# Designing a minibinder against N-acetylglutamate synthase

The target was a GNAT-family N-acetylglutamate synthase from Thermoactinomycetaceae.

Target sequence: MYSVRQANTKDRETIVRLLRQASVSDWGVECHPENFLMVDDCRSHQSVGTVGLEVYGTKGVLRSFVLEKRFRNAKSILELIGVILSHVQRSSLQEIYLITGINPDIFQVFGFEPLDWESLPEEIRSSAQNRNVGPQEGIPMIYRCGNNSSTKIEWDSKKV

Starting binder: SEEELLERLIEYVKKFVEYRKKAEFFYDPDDPNRLYAKFPGDFEYPDDDEGLELLKKVINSIIQ

Computed backbone of the complex, before any changes:
């Protein structure tokens, strides 16, 4: 069983380790660990992955998704993507974005849609431009979280 | 070919998206920021090393 939660300052070292093991930049972890989600394996009580999620009001931007080496199998990758998307869909966010450097078809199966660079929200487009990311580097994609932006809690735990 | 590999991976992901609908999601009663997920465990992903490498490429393609 997996859980997803927002990272806090106690997670900094774990996030840095996970990112570096995957040869991914740890930019922003020290100052803003809250811009990351932690994926925990409930059986081992260990964090097994992380994903960057930068929040701009009701909009989010997904960044690096990384997993411990032993979880880099098809089943774990797909299930953890599913948990991350479920967490986002149950959040207060209305939509999330990512920029991909490859063919978007797999992201479309998960529910993302490509959009023009000029259609990115200004704050997200400006942030990418400041990192020298533009139309030549990747394809922006959007995932709409639907009308239920408030947290929905299912109380379908049958008490007793 | 890469086109055939991509088509196979798309099909597996479509099956996974349907399987995911069976998963149970609930928040920790003591921590509203922690979402638990429990998958039924009856999904069988074919043993496909090339498909796995493509899936890894897709995940790693998200630009920071």
């Amino acid at each position: 069983m997996y859980s997803v939660r927002q990272a806090n300052t106690k997670d900094r070292e774990t996030i840095v380790r996970l990112l570096r093991q995957a040869s991914v930049s740890d930019w922003g972890v020290e100052c803003h660990p809250e811009n990351f989600l932690m994926v925990d394996d409930c059986r081992s009580h260990q964090s097994v992955g992380t994903v960057g999620l930068e929040v701009y009001g009701t909009k989010g931007v997904l960044r690096s998704f990384v997993l411990e080496k032993r979880f880099r199998n098809a089943k774990s990758i797909l299930e953890l993507i599913g948990v991350i998307l479920s967490h986002v869909q149950r959040s207060s966010l209305q939509e999330i974005y990512l920029i991909t450097g490859i063919n978007p078809d797999i992201f479309q199966v998960f529910g993302f849609e490509p959009l023009d660079w000029e259609s990115l929200p200004e704050e997200i487009r400006s942030s990418a431009q400041n990192r020298n990311v533009g139309p030549q580097e990747g394809i922006p994609m959007i995932y709409r979280c639907g009308n239920n932006s408030s947290t929905k809690i299912e109380w379908d735990s049958k008490k007793v | 070919s890469e086109e055939e590999l991509l088509e196979r991976l798309i099909e597996y992901v479509k099956k996974f998206v349907e399987y995911r609908k069976k998963a149970e999601f609930f928040y920790d009663p003591d921590d509203p920021n922690r979402l638990y997920a429990k998958f039924p465990g009856d999904f069988e992903y074919p043993d496909d090393d090339e498909g796995l490498e493509l899936l890894k490429k897709v995940i790693n393609s998200i630009i920071q």

Every structure here, and every gain, loss or tie in binding, was computed rather than measured.

## Step 1: L9F

From what the model says, L9F likely diminished binding relative to the parent, the best design so far. In the binder's first helix, both leucine and phenylalanine rested against target I106. The ring found no new partner, while binder F16 lost target F110, suggesting that the added bulk disturbed nearby packing.

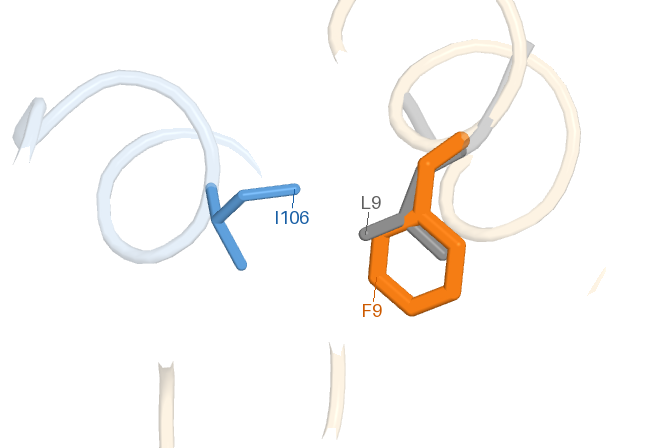
L9F beside target I106, with the old side chain gray, the new one orange and target residues blue, as in all close-ups. In every panel, a dashed line is a polar contact in that particular model; the text follows the consensus of the predictions, so the two can differ.

## Step 2: A37K

The predicted verdict on A37K was much worse binding. Alanine, in the binder's second strand, touched target V83 and made a backbone hydrogen bond with target Y2. Lysine kept V83 and hydrogen-bonded to target S86, but lost the backbone link. A long, charged side chain probably did not fit where the strands paired.

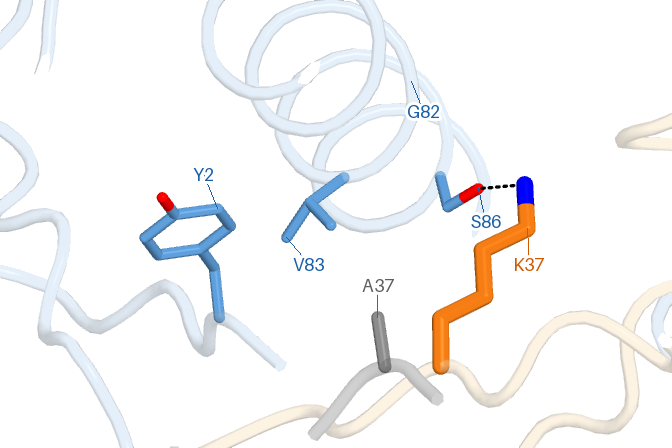
A37K with target Y2, V83 and S86.

## Step 3: R20A

When R20A was introduced into the parent, predicted binding was essentially unchanged. This first-helix arginine had hydrogen-bonded to target S86 and the backbone of target G82; alanine instead touched target W155. Those bonds apparently added little, or the new contact offset their loss.

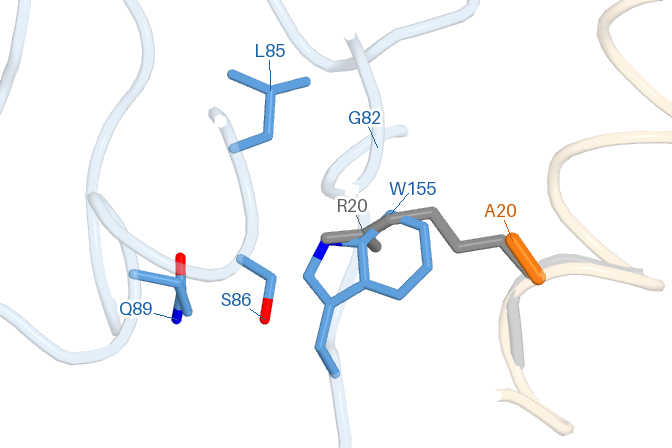
R20A with target G82, S86 and W155.

## Step 4: I63P

Between the parent and the I63P variant, the better predicted binder was the parent. In the binder's tail, isoleucine made a backbone hydrogen bond with target I99 and packed against target I99, V133 and E137. Proline, which lacks an amide hydrogen and restricts the backbone, lost all of these and only grazed target R63 and S64.

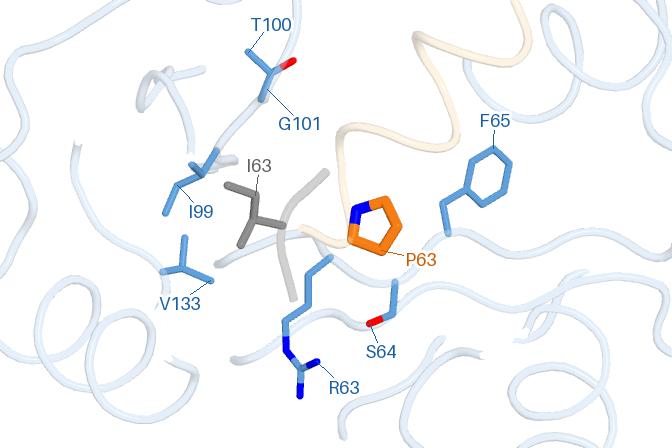
I63P with target R63, S64, I99 and V133.

## Step 5: L35V

The binder with L35V was a weaker predicted hit than the parent. Valine preserved the second strand's backbone bond to target V4 and its contacts with target H87 and R90, but no longer reached target S86. Leucine's extra length seemed useful against this target helix.

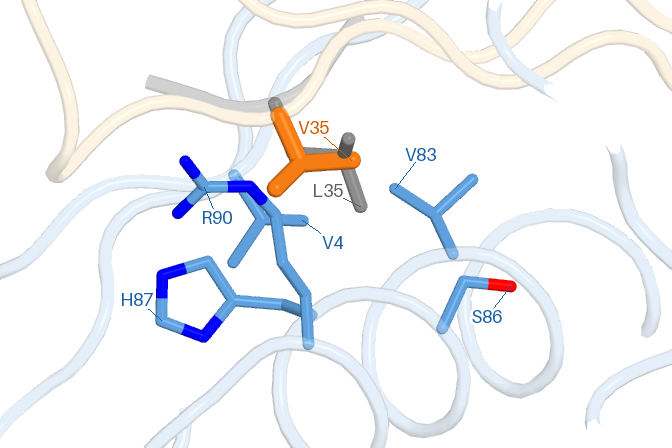
L35V with target V4, S86, H87 and R90.

## Step 6: V58I

According to the model, V58I likely had no real effect on binding. In the binder's second helix, isoleucine met the same hydrophobic target residues as valine: I102, I106 and F107. The site evidently had room for another carbon but did not reward it.

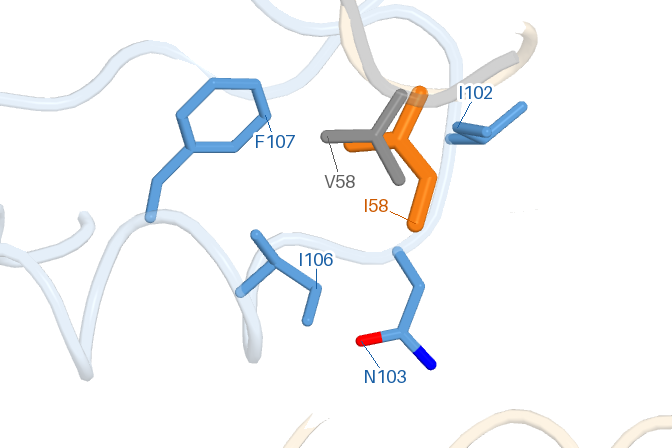
V58I with target I102, I106 and F107.

## Step 7: F16M

For F16M, the computed verdict was worsened binding. The first-helix phenylalanine lay against target L78, E79 and F110, and methionine retained only the first two. Binder Y19 gained a hydrogen bond to target E79, but this apparently could not make up for the broad aromatic ring.

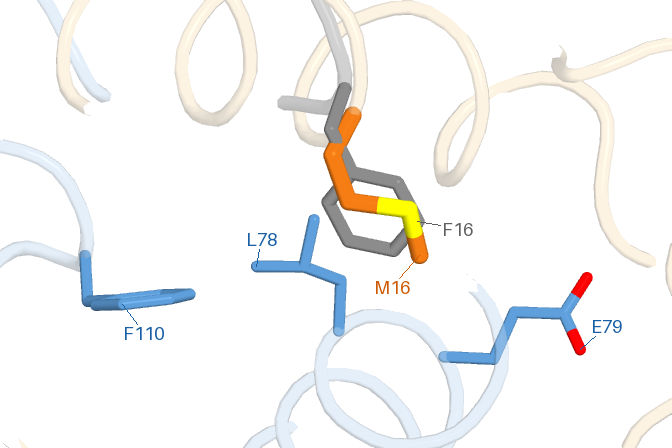
F16M with target L78, E79 and F110.

## Step 8: V58T

Introducing V58T left predicted binding about where it was. Threonine, similar to valine in shape, kept target I106 and F107, while trading contact with target I102 for a hydrogen bond to target N103. A hydroxyl was probably tolerable because it had a polar partner nearby.

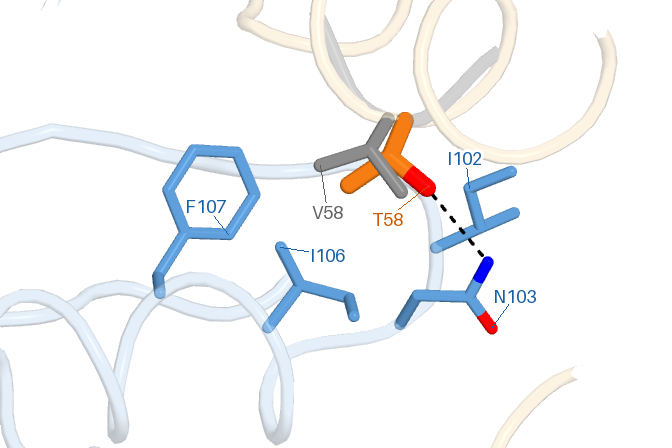
V58T with target I102, N103, I106 and F107.

## Step 9: V13I

Of the V13I variant and the parent, the model favored the parent. Both side chains reached from the first helix to target V109 and F110, but with isoleucine, binder F16 lost its own contact with F110. As at binder position 9, a larger residue may have crowded a snug surface.

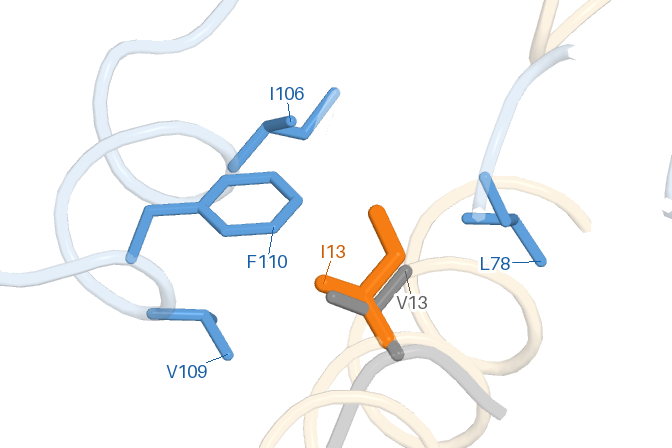
V13I with target I106, V109 and F110.

## Step 10: I62M

The I62M binder came out weaker than the parent in the prediction. This tail isoleucine nestled against target R63, L98 and F107. Methionine added a backbone hydrogen bond with target S64 but lost L98, so the branched shape probably filled the site better than a flexible chain.

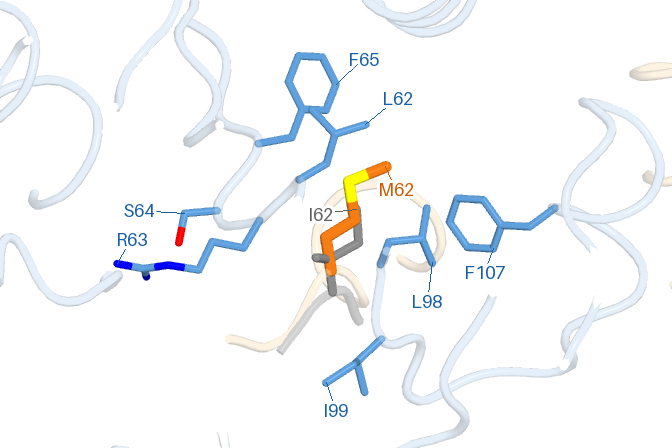
I62M with target R63, S64, L98 and F107.

## Step 11: I63T

Going by the model, I63T likely reduced binding. Threonine lay against target V24 and S64, giving up the backbone bond to target I99 and all of isoleucine's packing. Unlike proline, threonine has an amide hydrogen, so the shared result suggested that the large hydrophobic side chain helped hold the tail in place.

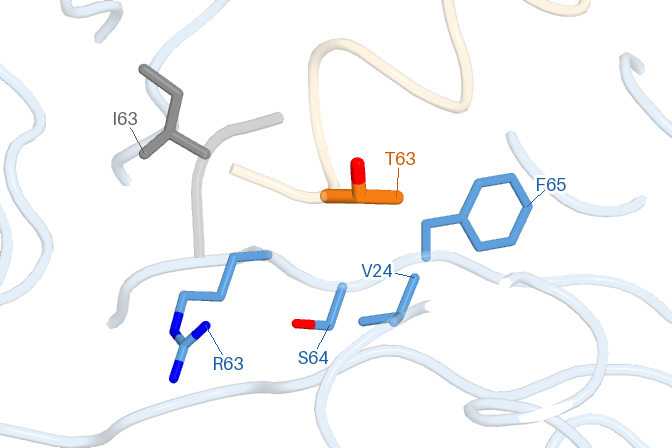
I63T with target V24 and S64, the old binder laid onto the new pose.

## Step 12: I62T

The verdict on I62T was a large drop in predicted binding. Threonine kept target R63 but lost both hydrophobic partners, target L98 and F107. Methionine had retained F107 and suffered less, consistent with a site that needed nonpolar bulk.

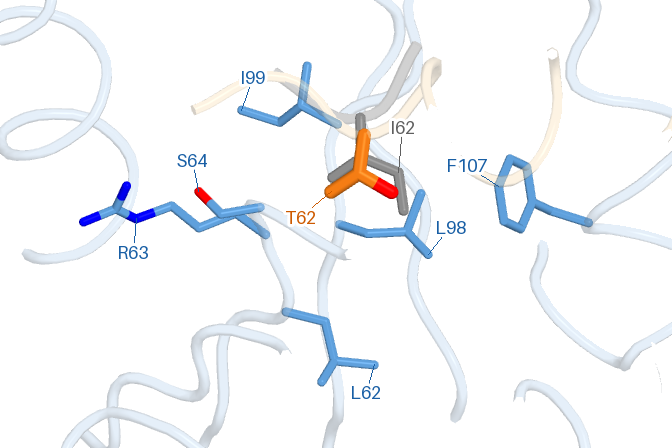
I62T with target R63, L98 and F107.

## Step 13: G51L

When G51L was introduced, predicted binding improved, and the variant became the parent. Neither residue at this second-helix position made steady contact with the target, so the contacts did not explain the gain. Leucine favors helices more than glycine does and may have stabilized the binder itself.

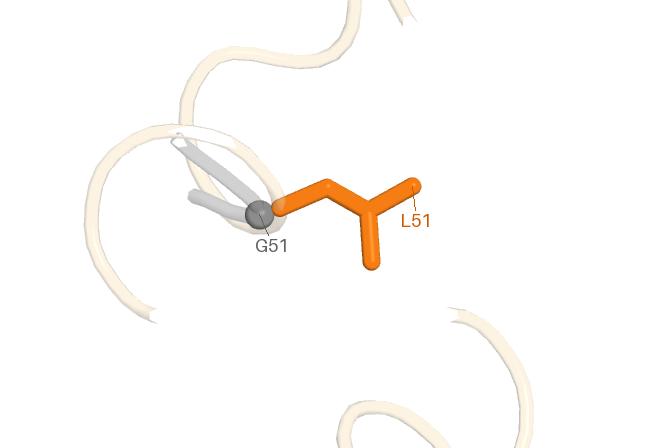
G51L, with no target residue close enough to be drawn.

## Step 14: A37G

Between the new parent and its A37G variant, the better predicted binder was the variant, which was carried forward as G51L/A37G. Glycine gave up contact with target V83 but kept the backbone bond to target Y2. Elsewhere, binder R20 gained a hydrogen bond to target Q89, and the backbone of binder N33 gained one to target H87. Together with A37K, this suggested a tight spot where removing the side chain let the binder settle better.

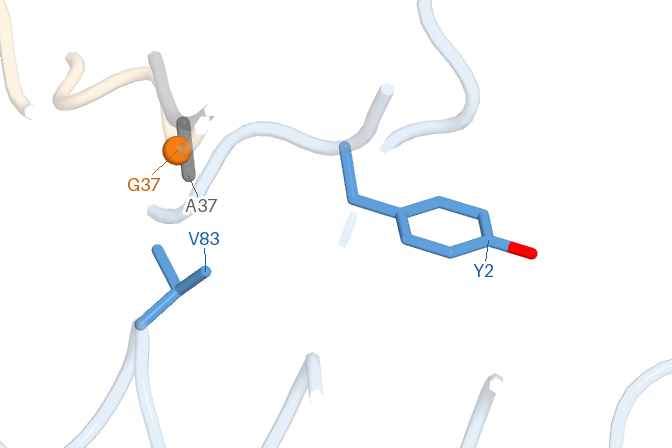
A37G with target Y2 and V83.

## Step 15: Y36F

The binder with Y36F was a predicted hit comparable to the parent, which was retained. Either ring lay on the second strand against target M1, S3 and C42. The tyrosine hydroxyl had made no hydrogen bond to the target and appeared dispensable.

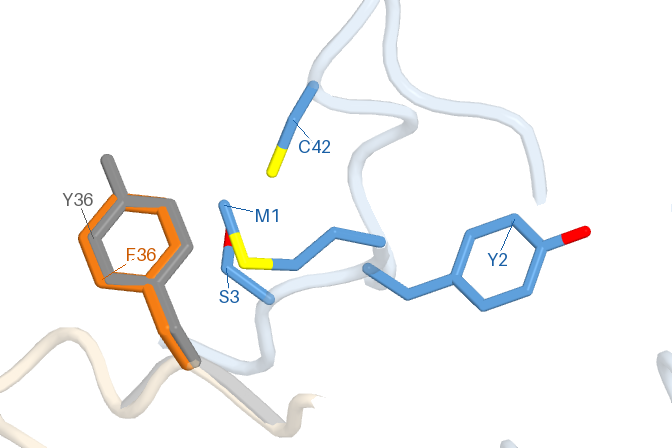
Y36F with target M1, S3 and C42.

## Step 16: I63P

From what the model says, I63P, now made in the G51L/A37G parent, likely diminished binding again. Proline lost the backbone bond to target I99 and the contact with target E137, and merely brushed target S64, I99 and V133. The improvements elsewhere had not relieved the tail's apparent need for isoleucine.

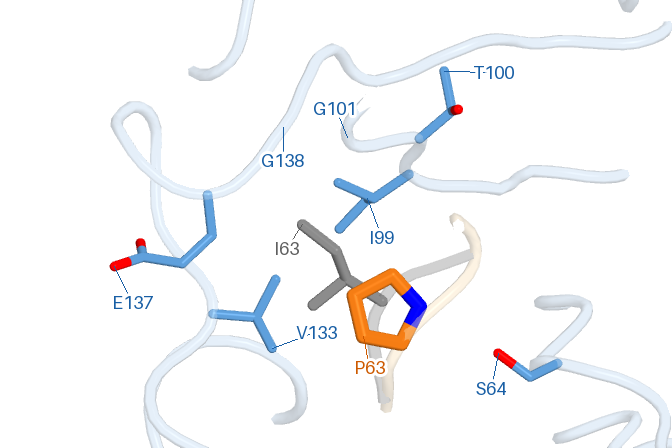
I63P with target S64, I99, V133 and E137.

## What this target wants from a binder

The best design carried G51L/A37G, and its predicted binding was far better than that of the starting binder.

Final binder: SEEELLERLIEYVKKFVEYRKKAEFFYDPDDPNRLYGKFPGDFEYPDDDELLELLKKVINSIIQ

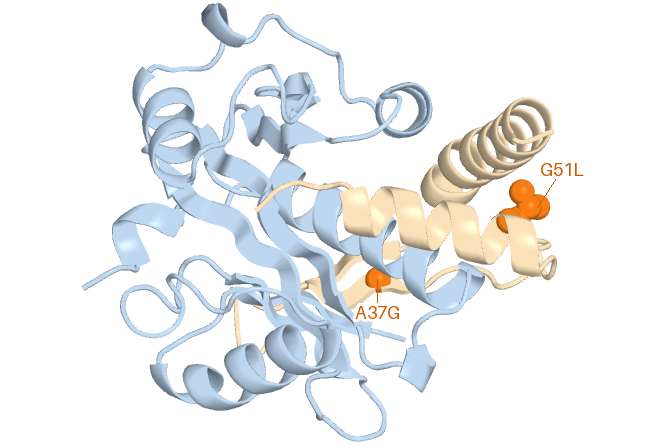
The final complex, with the target pale blue, the binder pale orange and the replacements G51L/A37G as orange spheres.

The predictions favored a binder strand paired with target Y2 and V4, with leucine at binder position 35 to reach the target helix, either aromatic ring tested at 36, and glycine at 37. Lysine there was among the costliest replacements.

In the binder's first helix, they favored closely fitted hydrophobic residues: L9 and V13, without added bulk, against target I106, V109 and F110, and the ring of F16 over target L78 and E79. The hydrogen bonds of binder R20 seemed optional in the starting design. The second helix did better with leucine than glycine at 51, away from the target, and accepted valine, isoleucine or threonine at 58.

In the tail, the predictions favored branched, hydrophobic isoleucine at both binder positions 62 and 63, the first against target L98 and F107, the second paired with the backbone of target I99. They argued against threonine at either position, methionine at 62 and proline at 63, and against trading such packing or backbone pairing for a new hydrogen bond.